The binder in this study, a nanobody, covers a largely nonpolar face of the bacterial sulfur carrier protein ThiS, made of strands, their adjoining loops and the edge of a helix. Every structure and binding effect described here comes from computation, not experiment.

The target's sequence is: MVNSEIRINGRSEPLVHATVADLVAGKGVEPQGRGVAVAVNGQIVPRTAWPDTRLAPGDAVEIVRALKGG

The starting nanobody is: QVQLQESGGGSVQAGGSLKLSCAASGRTSSIDYMGWFRQAPGQDREFVATIERDGEAFYADSVKGRFTISRDNAKNTGYLQMNSLKPEDTAVYYCAAVLDLTYGSTRPTNYWGQGTQVTVSS

Modelled complex:
Amino acid sequence: MVNSEIRINGRSEPLVHATVADLVAGKGVEPQGRGVAVAVNGQIVPRTAWPDTRLAPGDAVEIVRALKGG
Amino acid sequence: QVQLQESGGGSVQAGGSLKLSCAASGRTSSIDYMGWFRQAPGQDREFVATIERDGEAFYADSVKGRFTISRDNAKNTGYLQMNSLKPEDTAVYYCAAVLDLTYGSTRPTNYWGQGTQVTVSS
């Protein structure tokens, strides 16, 4: 199935960002990305690769903040 | 350039604990992230936890409060302490490492271990 959406933390959203960097910036992540980790399609994407990692329809993205539930 | 070897998997009853280890060899000084993913039969590989070189740790919601990731940079080894295990934690667990890439890479390479089975029976 081809669609113009991606999954972010298990929820479908419209694919409106070209790169991981653009996506996380749209979620309010600061430019340095401290306290945030990203995985795409079961692979860790380090912060230094966010600007160069392009998103495609159907991608599964995990955006994780360093929060300890407290 | 990096080889990873998992250990510590096994069978345990629900509520039990296991500690996984991931020993890295090769270009280990370049490892930026170490992490754990898991895959159950018929499912996609699922993110579990990752830890950066500086010790900052990140967890999937499904394991927060039960799992603790750590790393010993001097030994080039990552650990996943798994407490309060549930049958749904049953999976093959894979260690991952991502090197500190220099300019020019459009896709970072995750290096993977061979996997270690964790089975949680009720």
């Amino acid at each position: 199935m081809v669609n113009s959406e991606i999954r972010i933390n298990g929820r479908s959203e419209p694919l409106v960002h070209a790169t991981v960097a653009d996506l996380v910036a749209g979620k309010g992540v600061e430019p340095q990305g401290r306290g945030v980790a990203v995985a795409v399609n079961g692979q860790i994407v380090p912060r230094t690769a966010w600007p160069d990692t392009r998103l495609a329809p159907g991608d599964a993205v995990e955006i994780v903040r360093a929060l300890k539930g407290g | 350039q990096v080889q990873l070897q998992e250990s510590g998997g096994g069978s345990v009853q629900a509520g039990g604990s296991l500690k996984l280890s991931c020993a890295a060899s090769g270009r280990t000084s370049s490892i930026d992230y170490m992490g754990w993913f898991r895959q159950a039969p018929g499912q996609d590989r699922e993110f579990v936890a990752t830890i950066e070189r500086d010790g900052e740790a990140f967890y999937a919601d499904s394991v927060k409060g039960r799992f603790t990731i750590s790393r010993d940079n001097a030994k080039n080894t990552g650990y996943l302490q798994m407490n309060s295990l549930k049958p749904e934690d049953t999976a093959v667990y894979y260690c991952a490492a991502v090197l500190d890439l220099t300019y020019g890479s459009t896709r970072p390479t995750n290096y993977w271990g061979q996997g270690t089975q964790v089975t949680v029976s009720s």

Numbering runs sequentially along each chain, without an antibody scheme. At the outset, the binder's Phe58 in CDR2 lies across the target's Gly35 to Ala37 and Val64 to Ala66. The binder's Tyr33 in CDR1, with Val98, Pro108 and Asn110 in CDR3, gathers around the target's stretch from Gln43 to Ala49. Each variant is compared with the working design, the best up to that point.

## Isoleucine and aspartate

What happens when the starting binder takes Phe58Ile and Ser105Asp? The variant scores far below it. Ile58 keeps most of the ring's partners but loses the target's Arg65, while position 105 in CDR3 has no steady contact before or after. The binder's Glu56 leaves target Ala66 and forms a salt bridge with Arg47. A branched side chain may cover this patch poorly, though the new charge could also contribute.

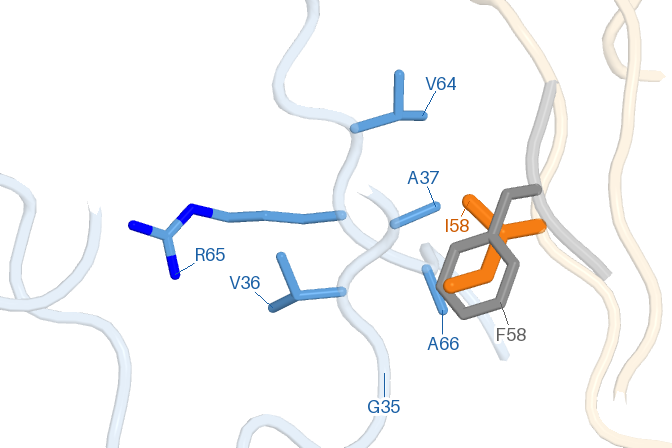
Phe58Ile is shown against target Gly35 to Ala37 and Val64 to Ala66, with the old side chain gray, the new one orange and target residues blue. The close-ups each come from a single predicted structure, whose polar contacts are dashed; the text counts only contacts that most of the models share.

## Aromatics in CDR2

How does Thr50Phe with Phe58Tyr fare? The predicted effect is strongly negative. Thr50 only grazes the target's Ala37 and Ile44, and a ring there may need more room than exists. The variant has no reliable placement on the target, so crowding remains an inference.

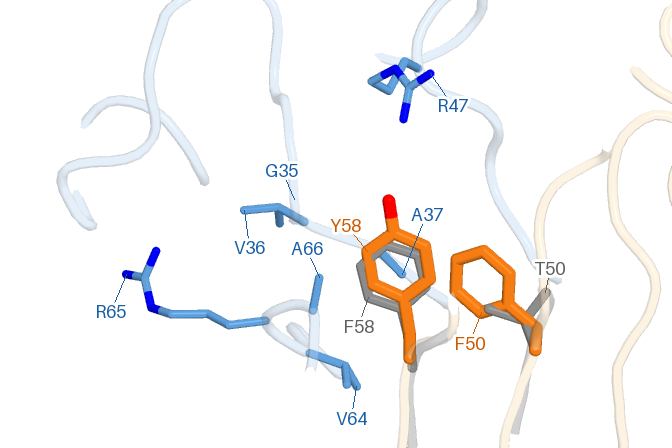
Phe58Tyr and Thr50Phe are shown with target residues including Ala37, Arg47 and Val64.

## Neighbors at 58 and 59

And Phe58Asn with Tyr59Ile? This pair is predicted to weaken binding. Asn58 hydrogen-bonds to the backbone of target Val36 and Ala66 but gives up Gly35. Ile59 packs against the target's Leu67, where Tyr59 had only brushed Val64. The new bonds may not repay the loss of a broad nonpolar side chain.

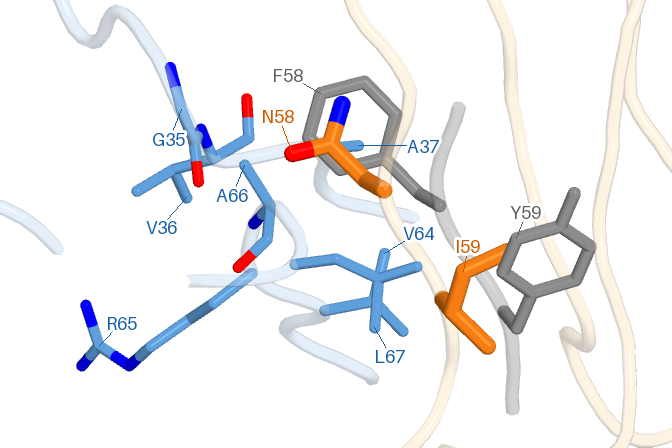
Phe58Asn and Tyr59Ile are shown with target residues including Val36, Ala66 and Leu67.

## Tyrosine and proline

What about Phe58Tyr with Ser105Pro? The variant is predicted to stabilize the complex, and it becomes the working design with both mutations. Tyr58 covers the same target residues as Phe58, and Pro105, like the serine, makes no lasting contact. Proline might stiffen CDR3, but the contacts do not explain the gain. Since Tyr58 is tolerated here, Phe50 looks the likelier cause of the earlier loss.

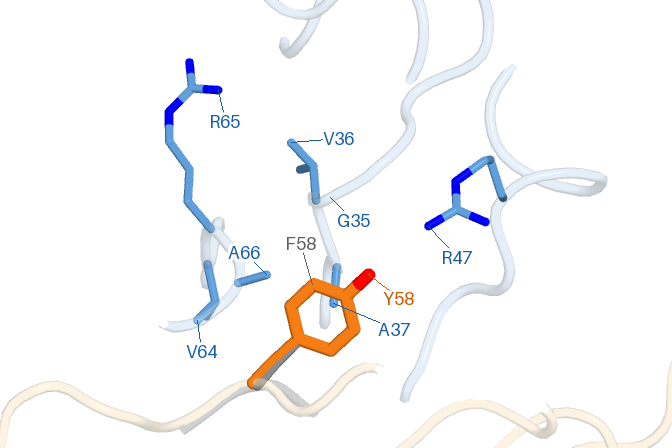
Phe58Tyr is shown with target Gly35 to Ala37, Arg47 and Val64 to Ala66.

## Rings at 58 and 108

Where does Tyr58Phe with Pro108Tyr land? It scores below the working design. Position 58 keeps its partners, and Tyr108 adds the target's Val45 to the Pro46 and Ala49 that proline already touches. Wider contact is therefore no guarantee: losing proline's constraint on the loop, or the hydroxyl at 58, could outweigh it.

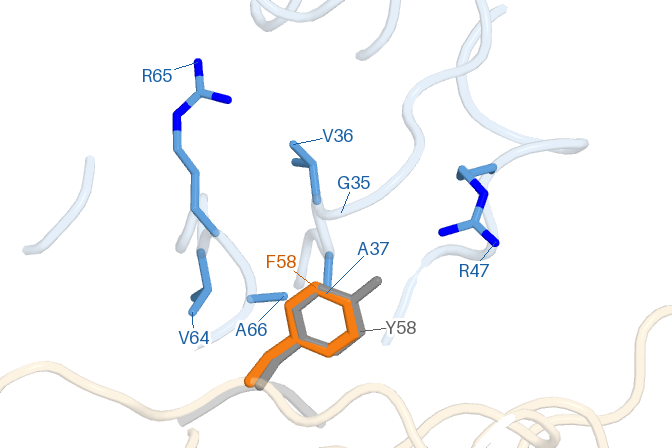
Tyr58Phe is shown with target residues including Val36, Arg47 and Val64.

## Phenylalanine and lysine

What follows from Tyr33Phe and Leu101Lys? The variant is expected to be a much weaker binder. Phe33 still rests on the target's Ile44 and Pro46, but without a hydroxyl it loses the hydrogen bond to the Arg47 backbone. In CDR3, Lys101 also drops leucine's faint contact with target Thr48. The missing bond is a plausible cause, though it is not tested alone.

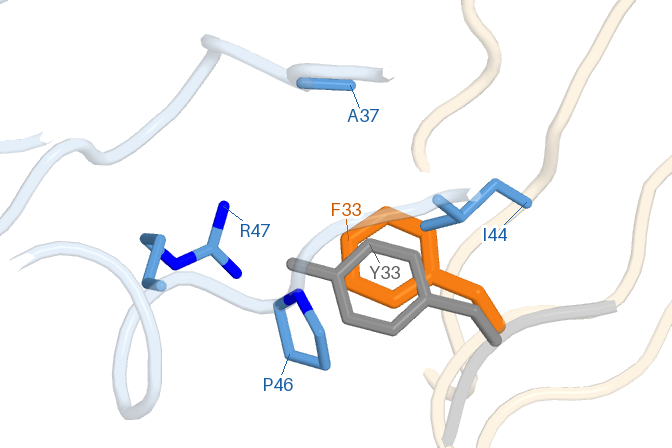
Tyr33Phe is shown with target Ala37, Ile44, Pro46 and Arg47.

## Tyrosine and serine

How do Glu56Tyr and Asn110Ser compare with the working design? They are predicted to destabilize the complex greatly. Position 56 trades the target's Ala66 for Arg34. The shorter Ser110 hardly reaches target Gln43 and Ile44, and asparagine's hydrogen bond to the Ile44 backbone disappears. The binder's Arg45 also loses its bond to target Gly42, and a new bond from binder Arg107 to the target's Arg54 backbone apparently cannot compensate.

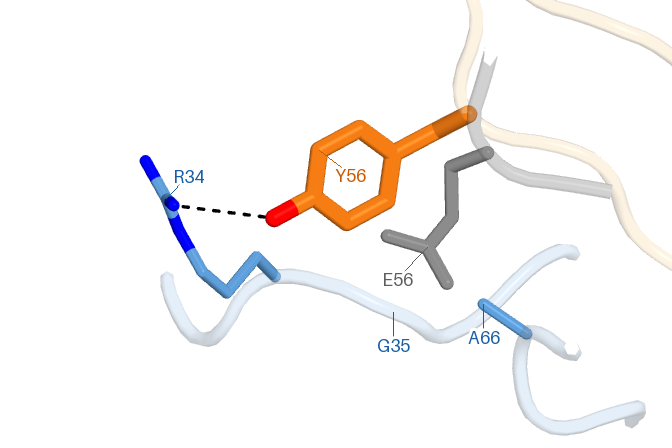
Glu56Tyr is shown with target Arg34, Gly35 and Ala66.

## Rings at 33 and 58

What does Tyr33His with Tyr58Phe do? Binding is predicted to weaken sharply. His33 keeps the target's Ile44 but loses both Pro46 and the bond to the Arg47 backbone, while position 58 keeps its contacts. Histidine can form hydrogen bonds, but it probably lacks the reach of tyrosine here.

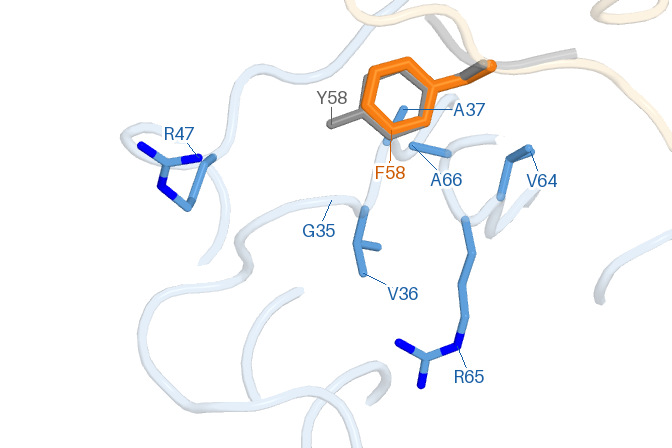
Tyr58Phe is shown beside target Gly35 to Ala37, Arg47 and Val64 to Ala66.

## A pair of serines

What comes of Ala57Ser with Asn110Ser? The result scores far below the working design. Ala57, in CDR2, only skims the target's Ala66 and Leu67, whereas Asn110 bonds to the target's Ile44 backbone. No dependable model of this complex emerges, but a second large loss involving Ser110 suggests that the asparagine matters.

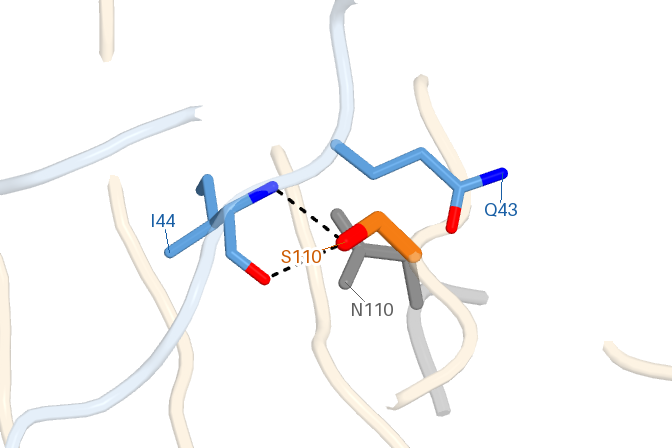
Asn110Ser is shown with target Gln43 and Ile44.

## Leucine and glycine

And if the mutations are Tyr58Leu and Val98Gly? The predicted effect is heavily negative, and the binder's position is uncertain. Val98 had packed on the target's Ile44 and Pro46, so glycine could leave a gap and loosen CDR3. Leucine may also cover the target's Val36 and Val64 patch less well than tyrosine.

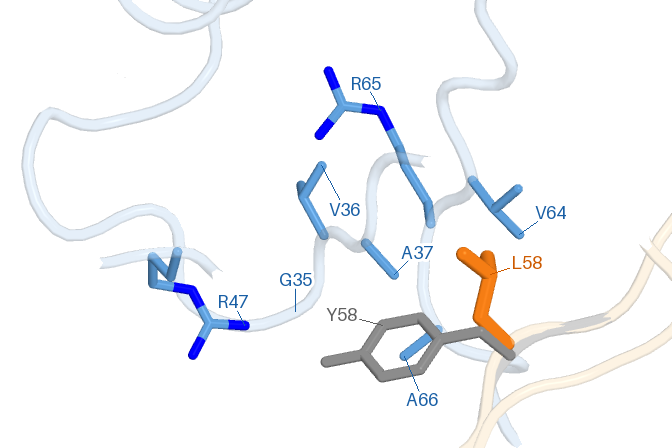
Tyr58Leu is shown with target residues including Val36 and Val64, with the variant laid onto the earlier design's pose.

## Methionine and histidine

How does the binder respond to Ala57Met and Asn110His? It is expected to bind much more weakly. Met57 gains a backbone-to-backbone hydrogen bond with the target's Leu67, and His110 keeps asparagine's packing and its bond to target Ile44. The binder's framework residue Phe37 loses target Ala39, but these contacts hardly account for so large a drop.

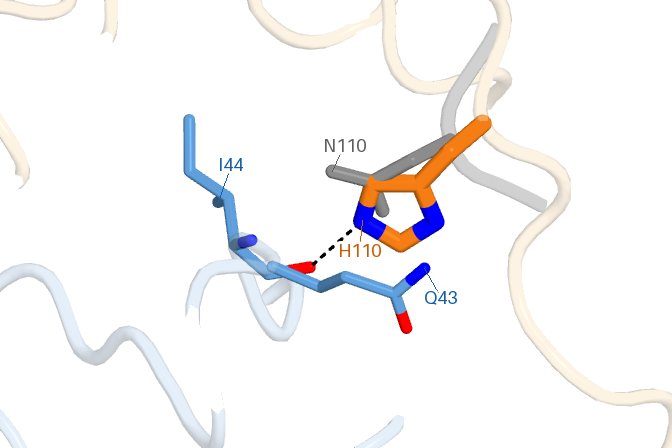
Asn110His is shown with target Gln43 and Ile44.

## Arginine and threonine

What do Thr50Arg and Glu52Thr bring? They are predicted to destabilize the complex severely, and no trustworthy arrangement is found. Glu52 had formed a salt bridge with the target's Arg47. Threonine cannot supply that charge, and Arg50 would put a bulky positive group near the target's nonpolar Ala37 and Ile44. Either could be costly.

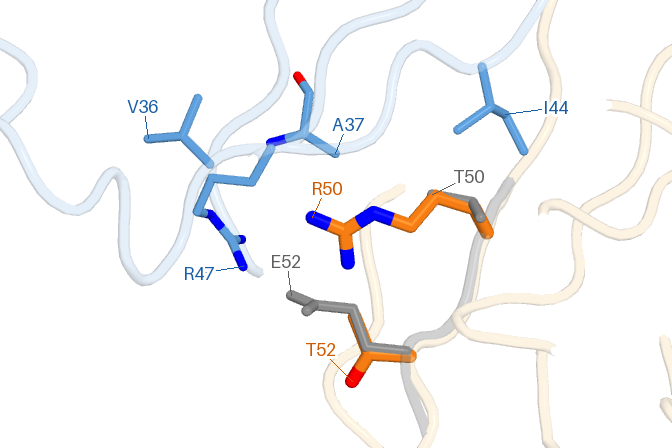
Thr50Arg and Glu52Thr are shown with target Val36, Ala37, Ile44 and Arg47, with the variant laid onto the earlier design's pose.

## Aspartate and glycine

Where do Tyr58Asp and Leu101Gly leave the design? It scores far below the working design, with no clear way of docking. Aspartate would place a short, charged side chain on the mostly nonpolar patch that Tyr58 covers, where shedding water is probably expensive. Leu101 only grazes target Thr48, but glycine could still unsettle CDR3.

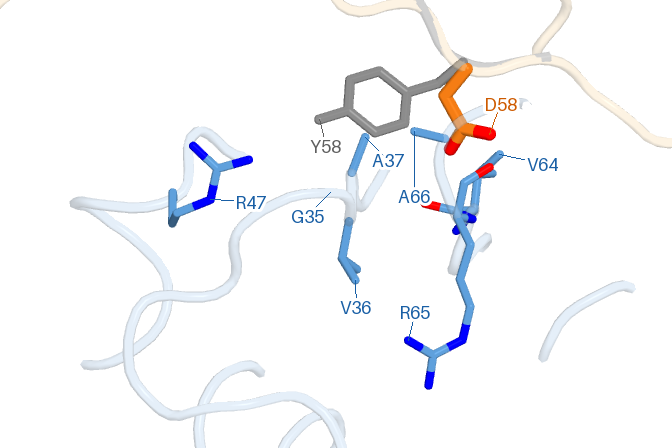
Tyr58Asp is shown with target residues including Val36, Ala37 and Val64, with the variant laid onto the earlier design's pose.

## Hydroxyls at 33 and 50

What is the effect of Tyr33Phe with Thr50Val? The pair is predicted to weaken binding greatly. Val50 packs on the target's Ile44, which threonine only brushes, but Phe33 again lacks the bond to the target's Arg47 backbone. Every replacement of Tyr33 so far shares that loss and a large drop, which points toward its hydroxyl.

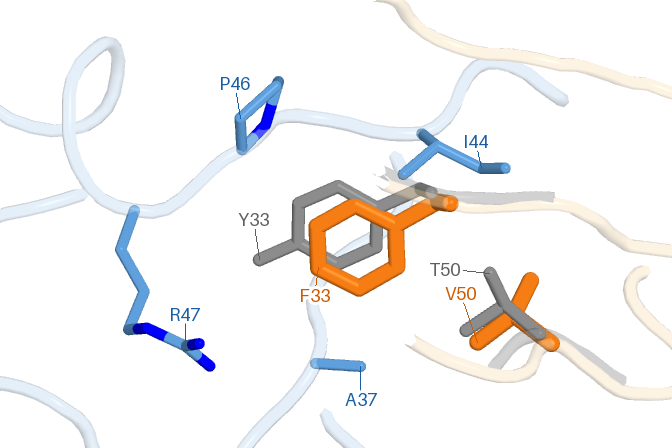
Tyr33Phe and Thr50Val are shown with target Ala37, Ile44, Pro46 and Arg47.

## Asparagine and valine

How about Thr50Asn with Glu52Val? A much weaker binder is expected, and its placement is unresolved. Asn50 is far smaller than the arginine tried earlier, yet the result is similar. Both variants remove the acid that pairs with the target's Arg47, which suggests that the salt bridge matters, although both also lose Thr50.

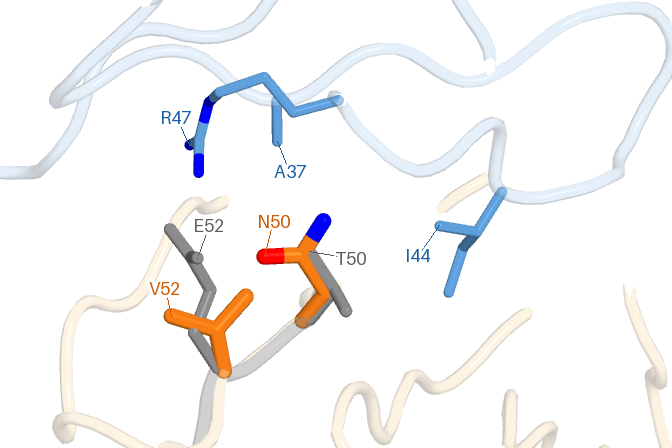
Thr50Asn and Glu52Val are shown with target Ala37, Ile44 and Arg47, with the variant laid onto the earlier design's pose.

## Methionine and phenylalanine

What happens with Tyr58Met and Tyr59Phe? The variant is predicted to strengthen binding, and both mutations are kept. Met58 touches the same target residues as the tyrosine. Phe59 keeps the contact Tyr59 now has with target Leu67 and adds a backbone-to-backbone hydrogen bond with Arg65. The binder's framework Phe47 gains target Ala37, Val38 and Ala39, while its Phe37 and Glu56 lose Gln43 and Ala66, respectively. Flexible methionine may let the surfaces settle closer, but neither mutation can be credited alone.

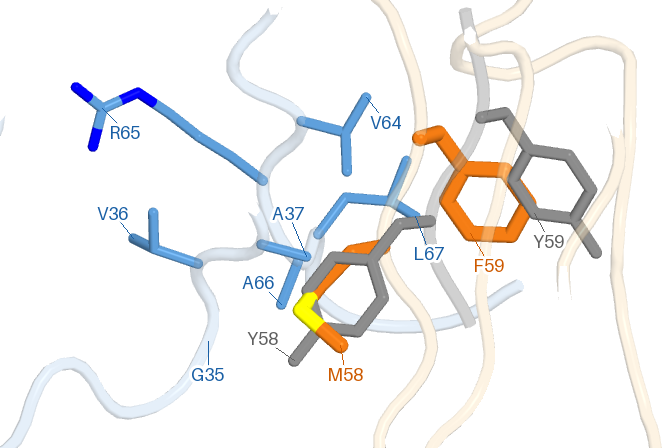
Tyr58Met and Tyr59Phe are shown with target Gly35 to Ala37 and Val64 to Leu67.

This variant is the best overall. It differs from the start by Phe58Met, Tyr59Phe and Ser105Pro, scores far above it, and has a confidently modelled interface.

Its sequence is: QVQLQESGGGSVQAGGSLKLSCAASGRTSSIDYMGWFRQAPGQDREFVATIERDGEAMFADSVKGRFTISRDNAKNTGYLQMNSLKPEDTAVYYCAAVLDLTYGPTRPTNYWGQGTQVTVSS

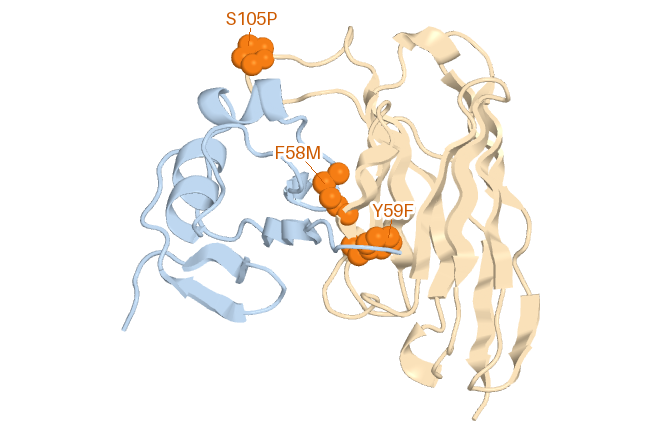
The whole final complex is shown, target pale blue and binder pale orange, with side chains that differ from the start as orange spheres.

So what does ThiS want from a binder? Because the mutations come in pairs, each preference is an inference. The predictions favor a long or broad, uncharged side chain at binder position 58, such as methionine or tyrosine, across the target's Val36, Ala37 and Val64. Beside it, they favor Phe59 against target Leu67, with the binder's framework Phe37 and Phe47 covering the surface around target Ala39.

Near the target's Ile44 to Arg47, they favor keeping the binder's Tyr33 and Asn110 for hydrogen bonds to the backbone, Glu52 for the salt bridge, and Val98 and Pro108 for compact packing. Pro105 accompanies a predicted gain without steady contact of its own.

They disfavor short, charged or branched residues at 58, replacing Thr50, glycine at 98 or 101, and giving up the hydroxyl at 33 or the acid at 52, even when new contacts appear elsewhere.